A nanobody against a bacterial winged helix protein

The target was a bacterial protein containing a winged helix DNA-binding domain, and the sequence used may represent just one domain of it. The binder was a nanobody of 122 residues. All structures and outcomes here are predictions, with no affinity measurement behind them.

Target sequence: MIIPDDIDPVIHERVRLLIIATLALVPEMSFNELKSTLSLTDGNLSGHSRKLEDAGYIEIEKSFQGRRPHTVLRLTKKGRLAYQRHLEMLRTIVERAEEMQE

Starting nanobody: QVQLVETGGGLVQAGGSLRLSCAASGNIRSLDAIGWYRQAPGKQRELVAAILFQDLLVYADSVQGRFTISRDNAKNAVYLQMNSLTPEDTAVYFCNAKAFDKRRGLELISYWGQGTQVTVSS

Computed backbone of the complex, before any changes:
Amino acid sequence: MIIPDDIDPVIHERVRLLIIATLALVPEMSFNELKSTLSLTDGNLSGHSRKLEDAGYIEIEKSFQGRRPHTVLRLTKKGRLAYQRHLEMLRTIVERAEEMQE
Amino acid sequence: QVQLVETGGGLVQAGGSLRLSCAASGNIRSLDAIGWYRQAPGKQRELVAAILFQDLLVYADSVQGRFTISRDNAKNAVYLQMNSLTPEDTAVYFCNAKAFDKRRGLELISYWGQGTQVTVSS
Repeated sequence: MIIPDDIDPVIHERVRLLIIATLALVPEMSFNELKSTLSLTDGNLSGHSRKLEDAGYIEIEKSFQGRRPHTVLRLTKKGRLAYQRHLEMLRTIVERAEEMQE
Repeated sequence: QVQLVETGGGLVQAGGSLRLSCAASGNIRSLDAIGWYRQAPGKQRELVAAILFQDLLVYADSVQGRFTISRDNAKNAVYLQMNSLTPEDTAVYFCNAKAFDKRRGLELISYWGQGTQVTVSS
């Protein structure tokens, strides 16, 4: 089998992979900034963020800037490790395919 | 081992343009990211623009529509075109690459350039 059976289905989804990869670039990002950056709708970002939060891969912090609600997302240590393992798995798949050709 | 060298910084009047270049040595073809960060005096380093997975462009809200990131794979270079500059864009701009080093296990390595100063006068 070229592709491992234990691909992380939470991270492998296209939008969630983009969210994690973007959050890995910065210490944190506001919901509105992330939405604008990835050109997502409120519902799409909210739904995918909840799945990432349920898996423990991101934290969602709600606070206030004055009287205005402010929602910030951060990649957790667990999420960062899961992302790094996902990237390594993809690279390992390519490396194993090359070794089998020899 | 990736080495990054930034060029193109300088002094420009508000409303002007600059083009930053980042020449990379070594192999930066991966599923990772390459892009630009900036740091103004007394502020935290912040993302400006990045290319994820070789073709997904990410921009900070503050530069959206004014800055354009691009790359030239033949020259192993990444560019940041900065238009409609304001004094708030004054900062040291750093090229950054995040590359996976298989020889070091599962570690995702960040490589930074030395930085290039951009100063926008009013």

Residues are numbered sequentially along each chain, without an antibody numbering scheme. The site was mostly helical, with a hydrophobic stretch formed by target L17, L18, A21, L25 and V26 next to a more polar helix carrying Q84, L87, E88 and R91. In the starting model, the nanobody's CDR2 and framework covered the hydrophobic stretch, while CDR3 lay mainly along the polar helix. A script chose the changes, applying each step to the best design so far.

Step 1. L52Y+Y59D altered two CDR2 residues: L52, which rested against target A21 and L25, and Y59, which only grazed target T37. The variant was far inferior to the start by the score and was dropped. It could not be placed on the target with confidence. Tyrosine may have been too bulky for the space beside A21 and L25, although swapping an aromatic ring for a charge at 59 could also have been responsible.

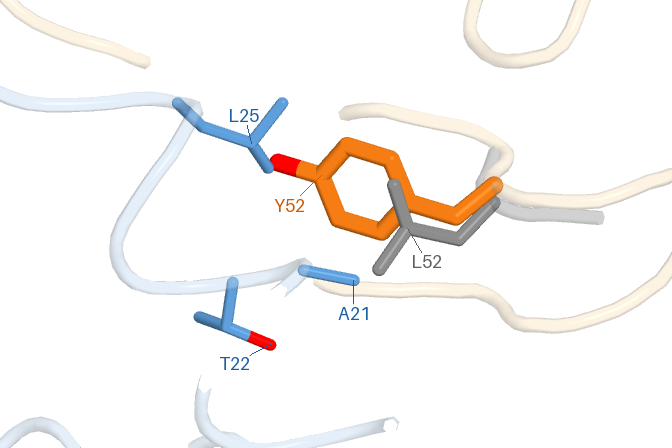
L52Y laid onto the earlier pose near target A21, T22 and L25, with the old side chain gray, the new one orange and target residues blue. These views use one predicted model apiece and draw its polar contacts as dashes; some don't hold up in repeat predictions, and the text doesn't count them.

Step 2. K102R exchanged one positive side chain for another in CDR3, where the lysine formed a salt bridge with target E95. The variant performed about the same in silico, so the start was retained. Arginine kept that bridge and added another with target E88, while framework D61 lost its hydrogen bond to target S36. Salt bridges exposed to water often contribute little, which may be why the extra one brought no gain.

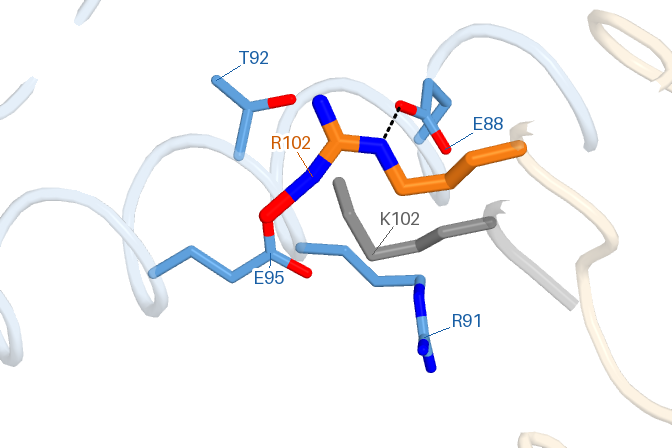
K102R with target E88, R91, T92 and E95.

Step 3. L52I+L106G combined a CDR2 change, at the leucine lying on target A21 and L25, with a CDR3 change, at a leucine lying against target E88. The pair outperformed the start in silico and was carried forward. I52 kept the same partners, and G106 made only light contact with target Q84. Isoleucine may have fitted the hydrophobic surface better, or glycine may have freed the loop by removing a greasy side chain from beside a charge. The two effects could not be separated.

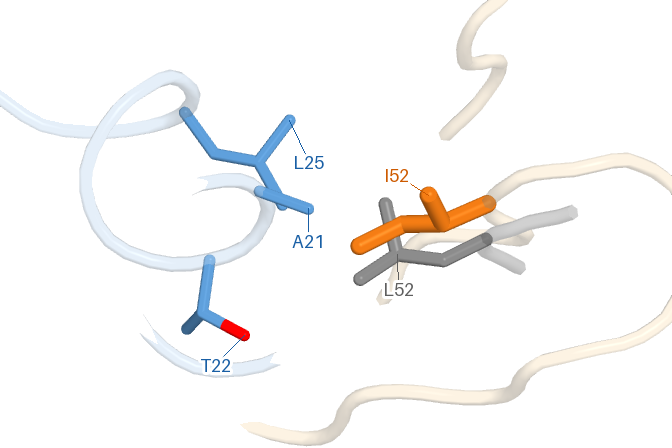
L52I with target A21, T22 and L25.

Step 4. D32W+A50Y introduced two aromatic rings. D32 in CDR1 now sat against target L87, and A50 in CDR2 just reached target L25. By the score, the variant was greatly inferior to the best design so far, and it was discarded. No reliable binding arrangement emerged. Both original side chains were small and already close to the target, so either ring could plausibly have held the surfaces apart.

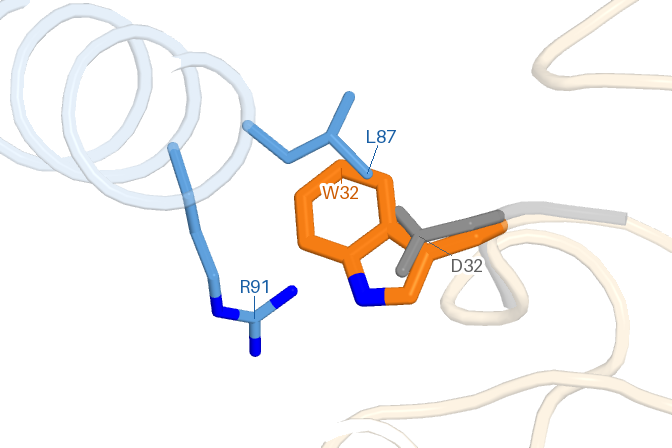
D32W laid onto the earlier pose, with target L87 and R91.

Step 5. D101N removed a negative charge from a CDR3 residue that had no steady contact with the target. The result was essentially level by the score, and the change was not kept. Asparagine made no steady contact either. Elsewhere, binder I52 picked up target T22 and binder L108 picked up target Y83, but these additions brought no evident benefit.

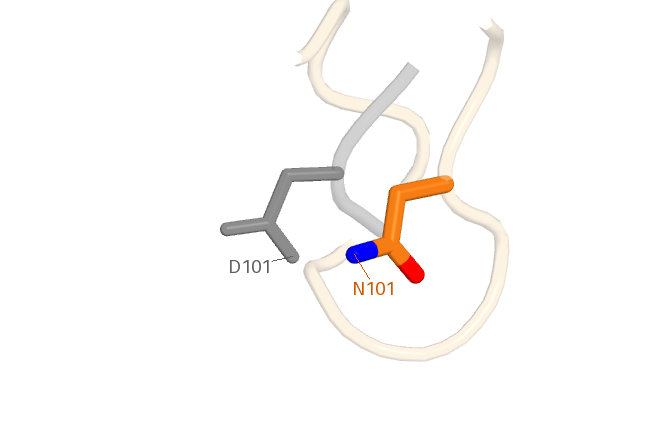
D101N, with no target residue close enough to be drawn.

Step 6. A50Q+F100V enlarged the CDR2 alanine at the edge of target L25 and shrank the CDR3 phenylalanine that lay on target Q84 and E88. This variant underperformed heavily in silico and was set aside. Its position on the target was uncertain. Glutamine may have crowded a hydrophobic spot with a polar group, while valine may have been too short to cover the helix as the ring had.

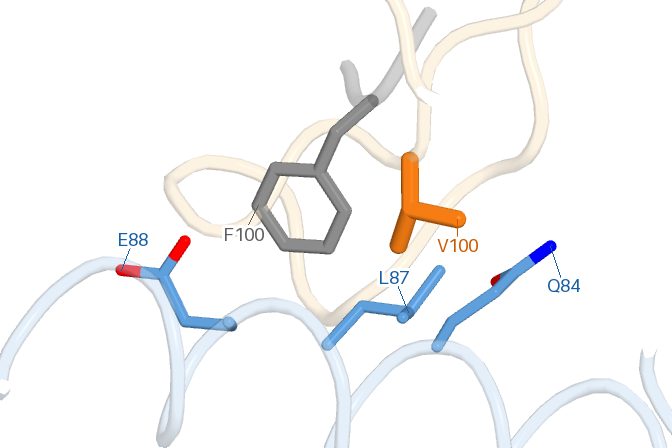
F100V laid onto the earlier pose, with target Q84, L87 and E88.

Step 7. F53V replaced a CDR2 ring that touched target L17, A21, Y83 and L87. The variant was far superior by the score and became the best design so far. Valine retained L17 and L87, and binder A50 now packed properly against target L25. Since this change came alone, the gain belonged to it. The phenylalanine had probably been too large or rigid for the space between the helices, and an aliphatic side chain let the neighbouring surface settle closer.

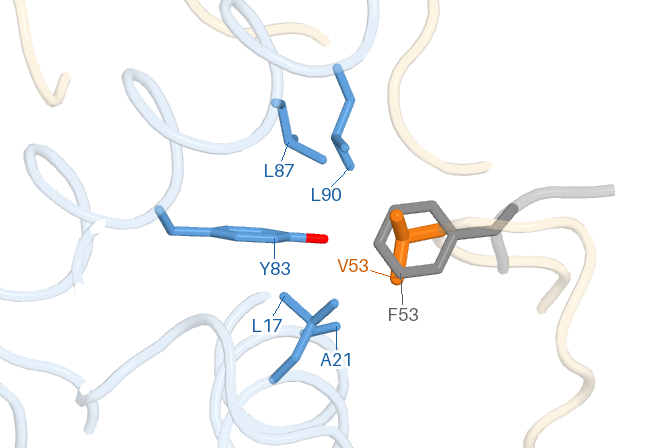
F53V with target L17, A21, Y83, L87 and L90.

Step 8. L31F+K98G changed a CDR1 leucine that brushed target R91 and a CDR3 lysine that leaned on target L25. The pair underperformed the best design so far by a wide margin in silico and was rejected. The prediction gave no dependable complex. Lysine's long hydrocarbon stem can serve as a packing surface, so glycine may have left a gap beside L25 and loosened the base of CDR3. A contribution from F31 could not be excluded.

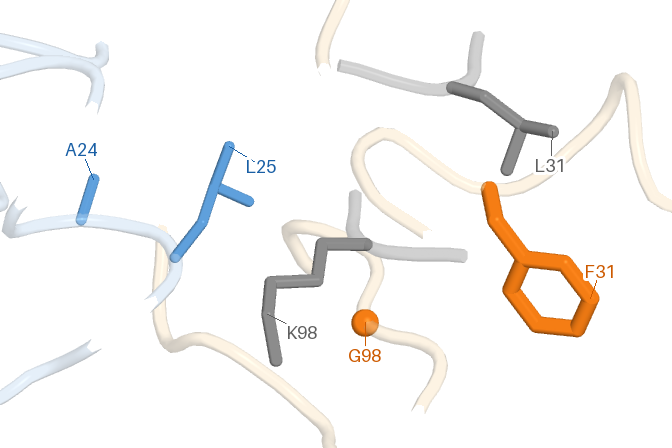
K98G and L31F, with target A24 and L25.

Step 9. D101V+G106D changed two CDR3 residues that by now made backbone hydrogen bonds, D101 to target Q84 and G106 to target R80 and Q84. The variant was comparable by the score, and neither change was adopted. V101 had no steady contact, D106 lay against target E88, and the backbone of binder L108 bonded to Q84 instead. The loop seemed able to trade one set of hydrogen bonds for another.

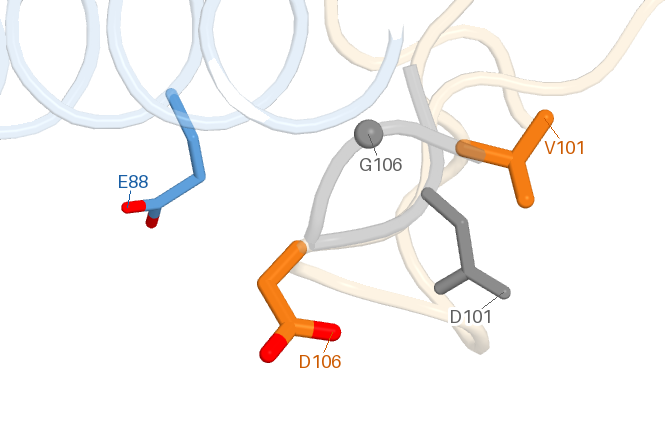
G106D and D101V near target E88, with the old binder laid onto the new pose.

Step 10. S110N changed a serine late in CDR3 that had no steady target contact. In silico it underperformed sharply, so serine stayed. Asparagine also lacked any steady contact, and the interface did not explain the loss. An effect on the shape of the loop was one possibility.

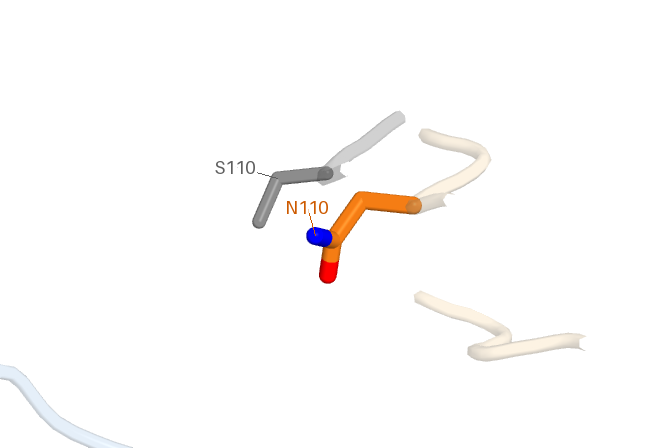
S110N, with no target residue near enough to be drawn.

Step 11. L31E+A33Y altered two CDR1 residues on the fringe of the interface, L31 near target R91 and A33 near target L25. The variant was far inferior by the score and was not retained. It had no trustworthy placement on the target. Glutamate might in principle have paired with R91, but it also removed a hydrophobic residue that may have supported the loop, and tyrosine may have found too little room beside L25.

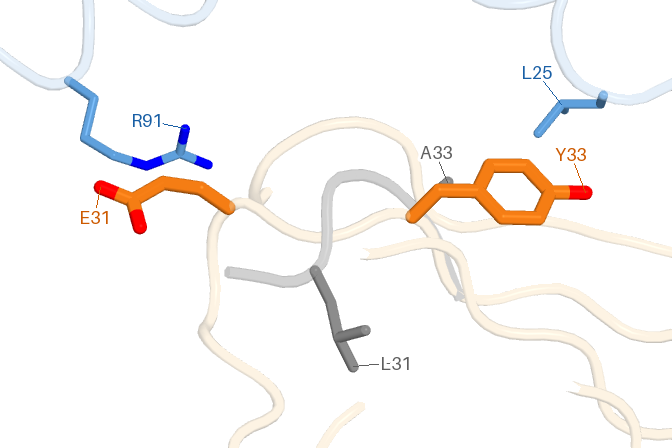
A33Y and L31E laid onto the earlier pose, with target L25 and R91.

Step 12. D32S+V53L replaced the CDR1 aspartate, which touched target L87 and formed a salt bridge with target R91, and the CDR2 valine on target L17 and L87. The variant outperformed the best design so far in silico and took its place. S32 only skimmed target Y83 and L87, while L53 packed against target L17 and A21. Leucine may have filled the space more fully than valine without the bulk of phenylalanine, though serine could have shared the credit. The gain came despite the loss of the R91 bridge.

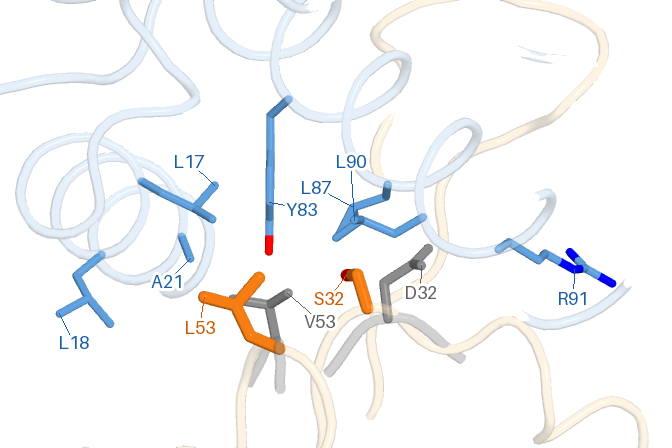
V53L and D32S, with target L17, L18, A21, Y83, L87 and R91.

Step 13. F100Y+G105A made two small additions to CDR3. F100 now lay across target R80, Y83, Q84 and L87, and G105 lightly touched target K77, L81 and Q84. By the score the pair was much inferior, and it was dropped. Y100 kept Q84 and L87 but left R80 and Y83, hydrogen bonding to target E88 and R91 instead, while A105 grazed L81 and Q84. Binder G106 lost its bond to R80, and binder L108 lost contact with target A24. The hydroxyl may have drawn the ring out of its seat, or alanine may have restricted the turn. The new hydrogen bonds did not compensate.

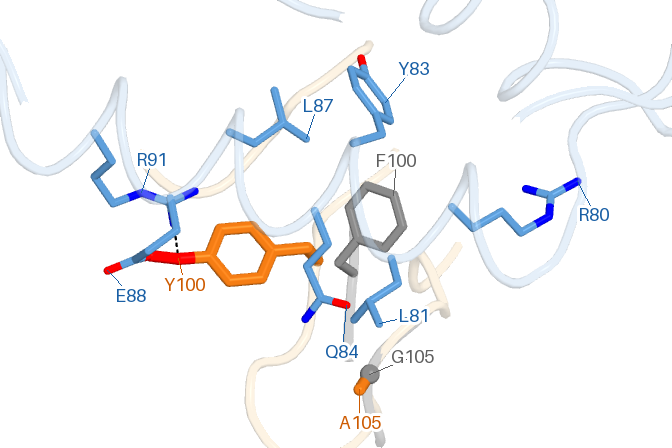
F100Y and G105A, with target R80, L81, Y83, Q84, L87, E88 and R91.

Step 14. D101N was tried again, this time with the aspartate's backbone hydrogen bonded to target Q84. It underperformed in silico and was not kept. N101 barely reached Q84, and the bond was gone. Aspartate may have helped hold this loop conformation, but the similar loss in step 9 had carried no overall cost, perhaps because another bond replaced it. The neutral result of step 5 had not carried over to this background.

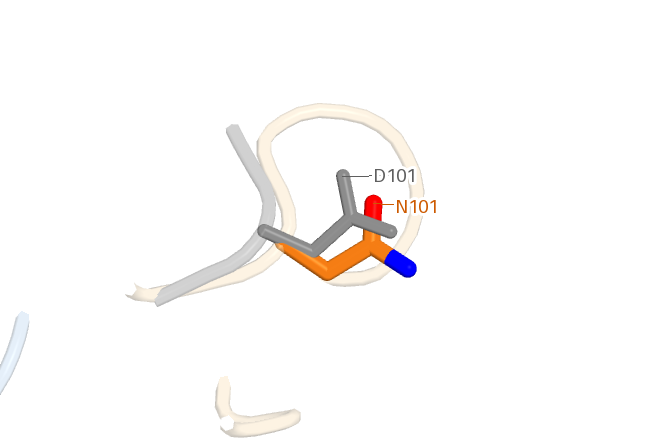
D101N, shown without target residues because none was close enough.

Step 15. R29V+L56I+K98G touched all three CDRs. R29 had no steady target contact, L56 grazed target L18, and K98 rested on target L25. The variant was greatly inferior by the score and was discarded. No binding arrangement was predicted with confidence. K98G was common to this step and step 8, which made it the likeliest cause, although it was never tested alone.

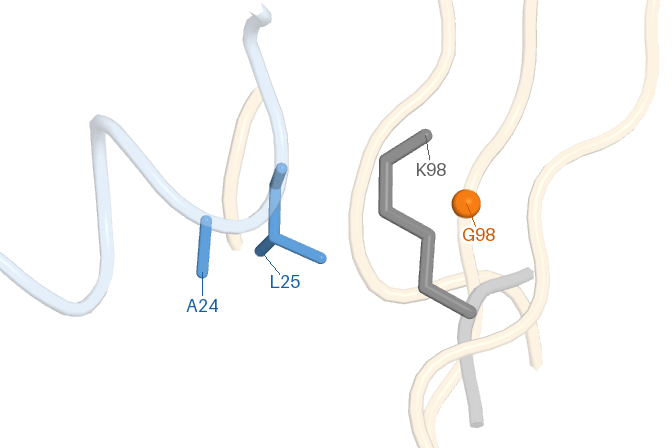
K98G with target A24 and L25.

Step 16. A33S+A99R+G105K changed a CDR1 alanine at the edge of target L25, a CDR3 alanine with no steady contact, and the CDR3 glycine skimming target K77, L81 and Q84. The variant was superior by the score, and all three changes were carried forward. K105 formed a salt bridge with target E88, S33 still only brushed L25, and R99 made no steady contact. Framework Y37 also gained packing against L25. The bridge was a plausible contributor, but no change was isolated. That position 105 accepted lysine suggested tyrosine had been the larger problem in step 13.

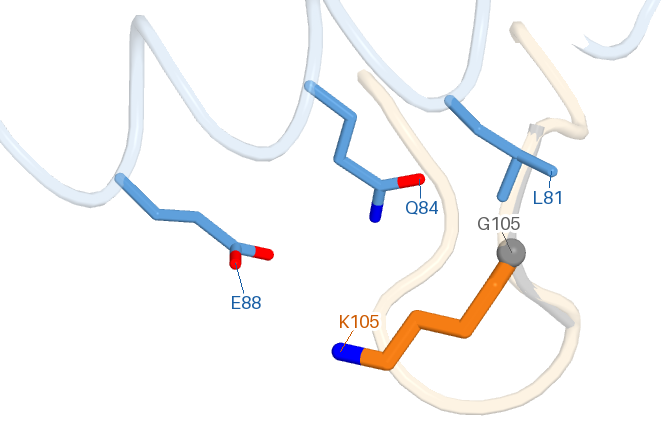
G105K with target L81, Q84 and E88.

Step 17. S32D+L57T restored aspartate in CDR1, where serine lightly touched target Y83 and L87, and changed a CDR2 leucine with no steady contact. The variant was about even in silico, so the best design so far was kept. D32 rested on L87 without regaining the R91 bridge, T57 stayed clear of the target, and binder D61 lost its hydrogen bond to target S36. Position 32 appeared to tolerate either small residue, hinting that V53L had mattered more in step 12.

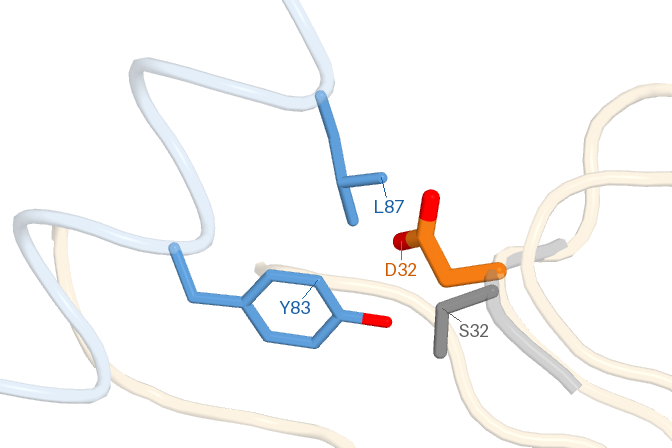
S32D with target Y83 and L87.

Step 18. F100R put a positive charge in place of the CDR3 ring covering target R80, Y83, Q84 and L87. It underperformed severely in silico and was rejected. The nanobody could no longer be positioned reliably. As a lone change, it showed that the predictions depended on this position. Arginine probably could not reproduce the flat, nonpolar contact, and target R80 and R91 may have repelled it.

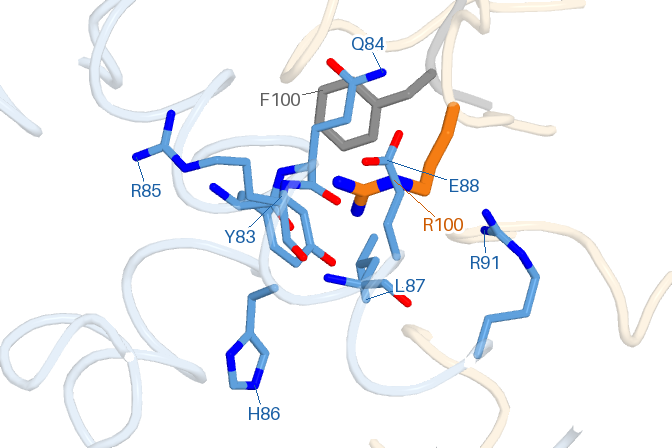
F100R laid onto the earlier pose, with target Y83, Q84, L87, E88 and R91.

The best design overall came from step 16 and carried D32S+A33S+L52I+F53L+A99R+G105K+L106G. It was far superior to the start by the score, and its interface was predicted with confidence.

Final nanobody: QVQLVETGGGLVQAGGSLRLSCAASGNIRSLSSIGWYRQAPGKQRELVAAIILQDLLVYADSVQGRFTISRDNAKNAVYLQMNSLTPEDTAVYFCNAKRFDKRRKGELISYWGQGTQVTVSS

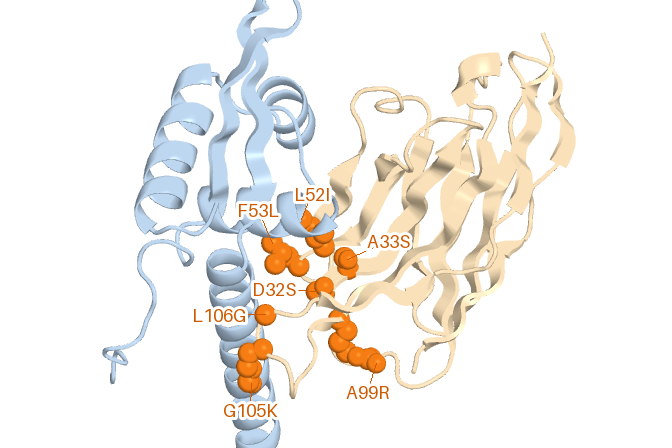
The whole final complex, with the target pale blue, the binder pale orange and side chains that differ from the start as orange spheres.

Against this target, the predictions favored close, mostly nonpolar packing around target L25, supplied by binder Y37, L47, A50, I52, V58 and the stem of K98, with Y37 also hydrogen bonding to the L25 backbone. They favored an aliphatic residue at binder 53, with leucine facing target L17 and A21, and phenylalanine at binder 100 across target R80, Y83, Q84 and L87. Polar contacts completed the modelled interface: the backbones of binder D101 and G106 bonded to target Q84, G106 also to R80, binder K105 paired with target E88, and binder D61 bonded to target S36.

The predictions disfavored phenylalanine at binder 53, arginine at 100 and asparagine at 110, and in the later background asparagine at 101. With less certainty, because the changes came in combination, they also disfavored bulky residues at 32, 33, 50 and 52, replacing L31, glycine at 98, and valine or tyrosine at 100. Extra salt bridges or hydrogen bonds were no guarantee of stronger predicted binding, and a good hydrophobic fit appeared to count for more.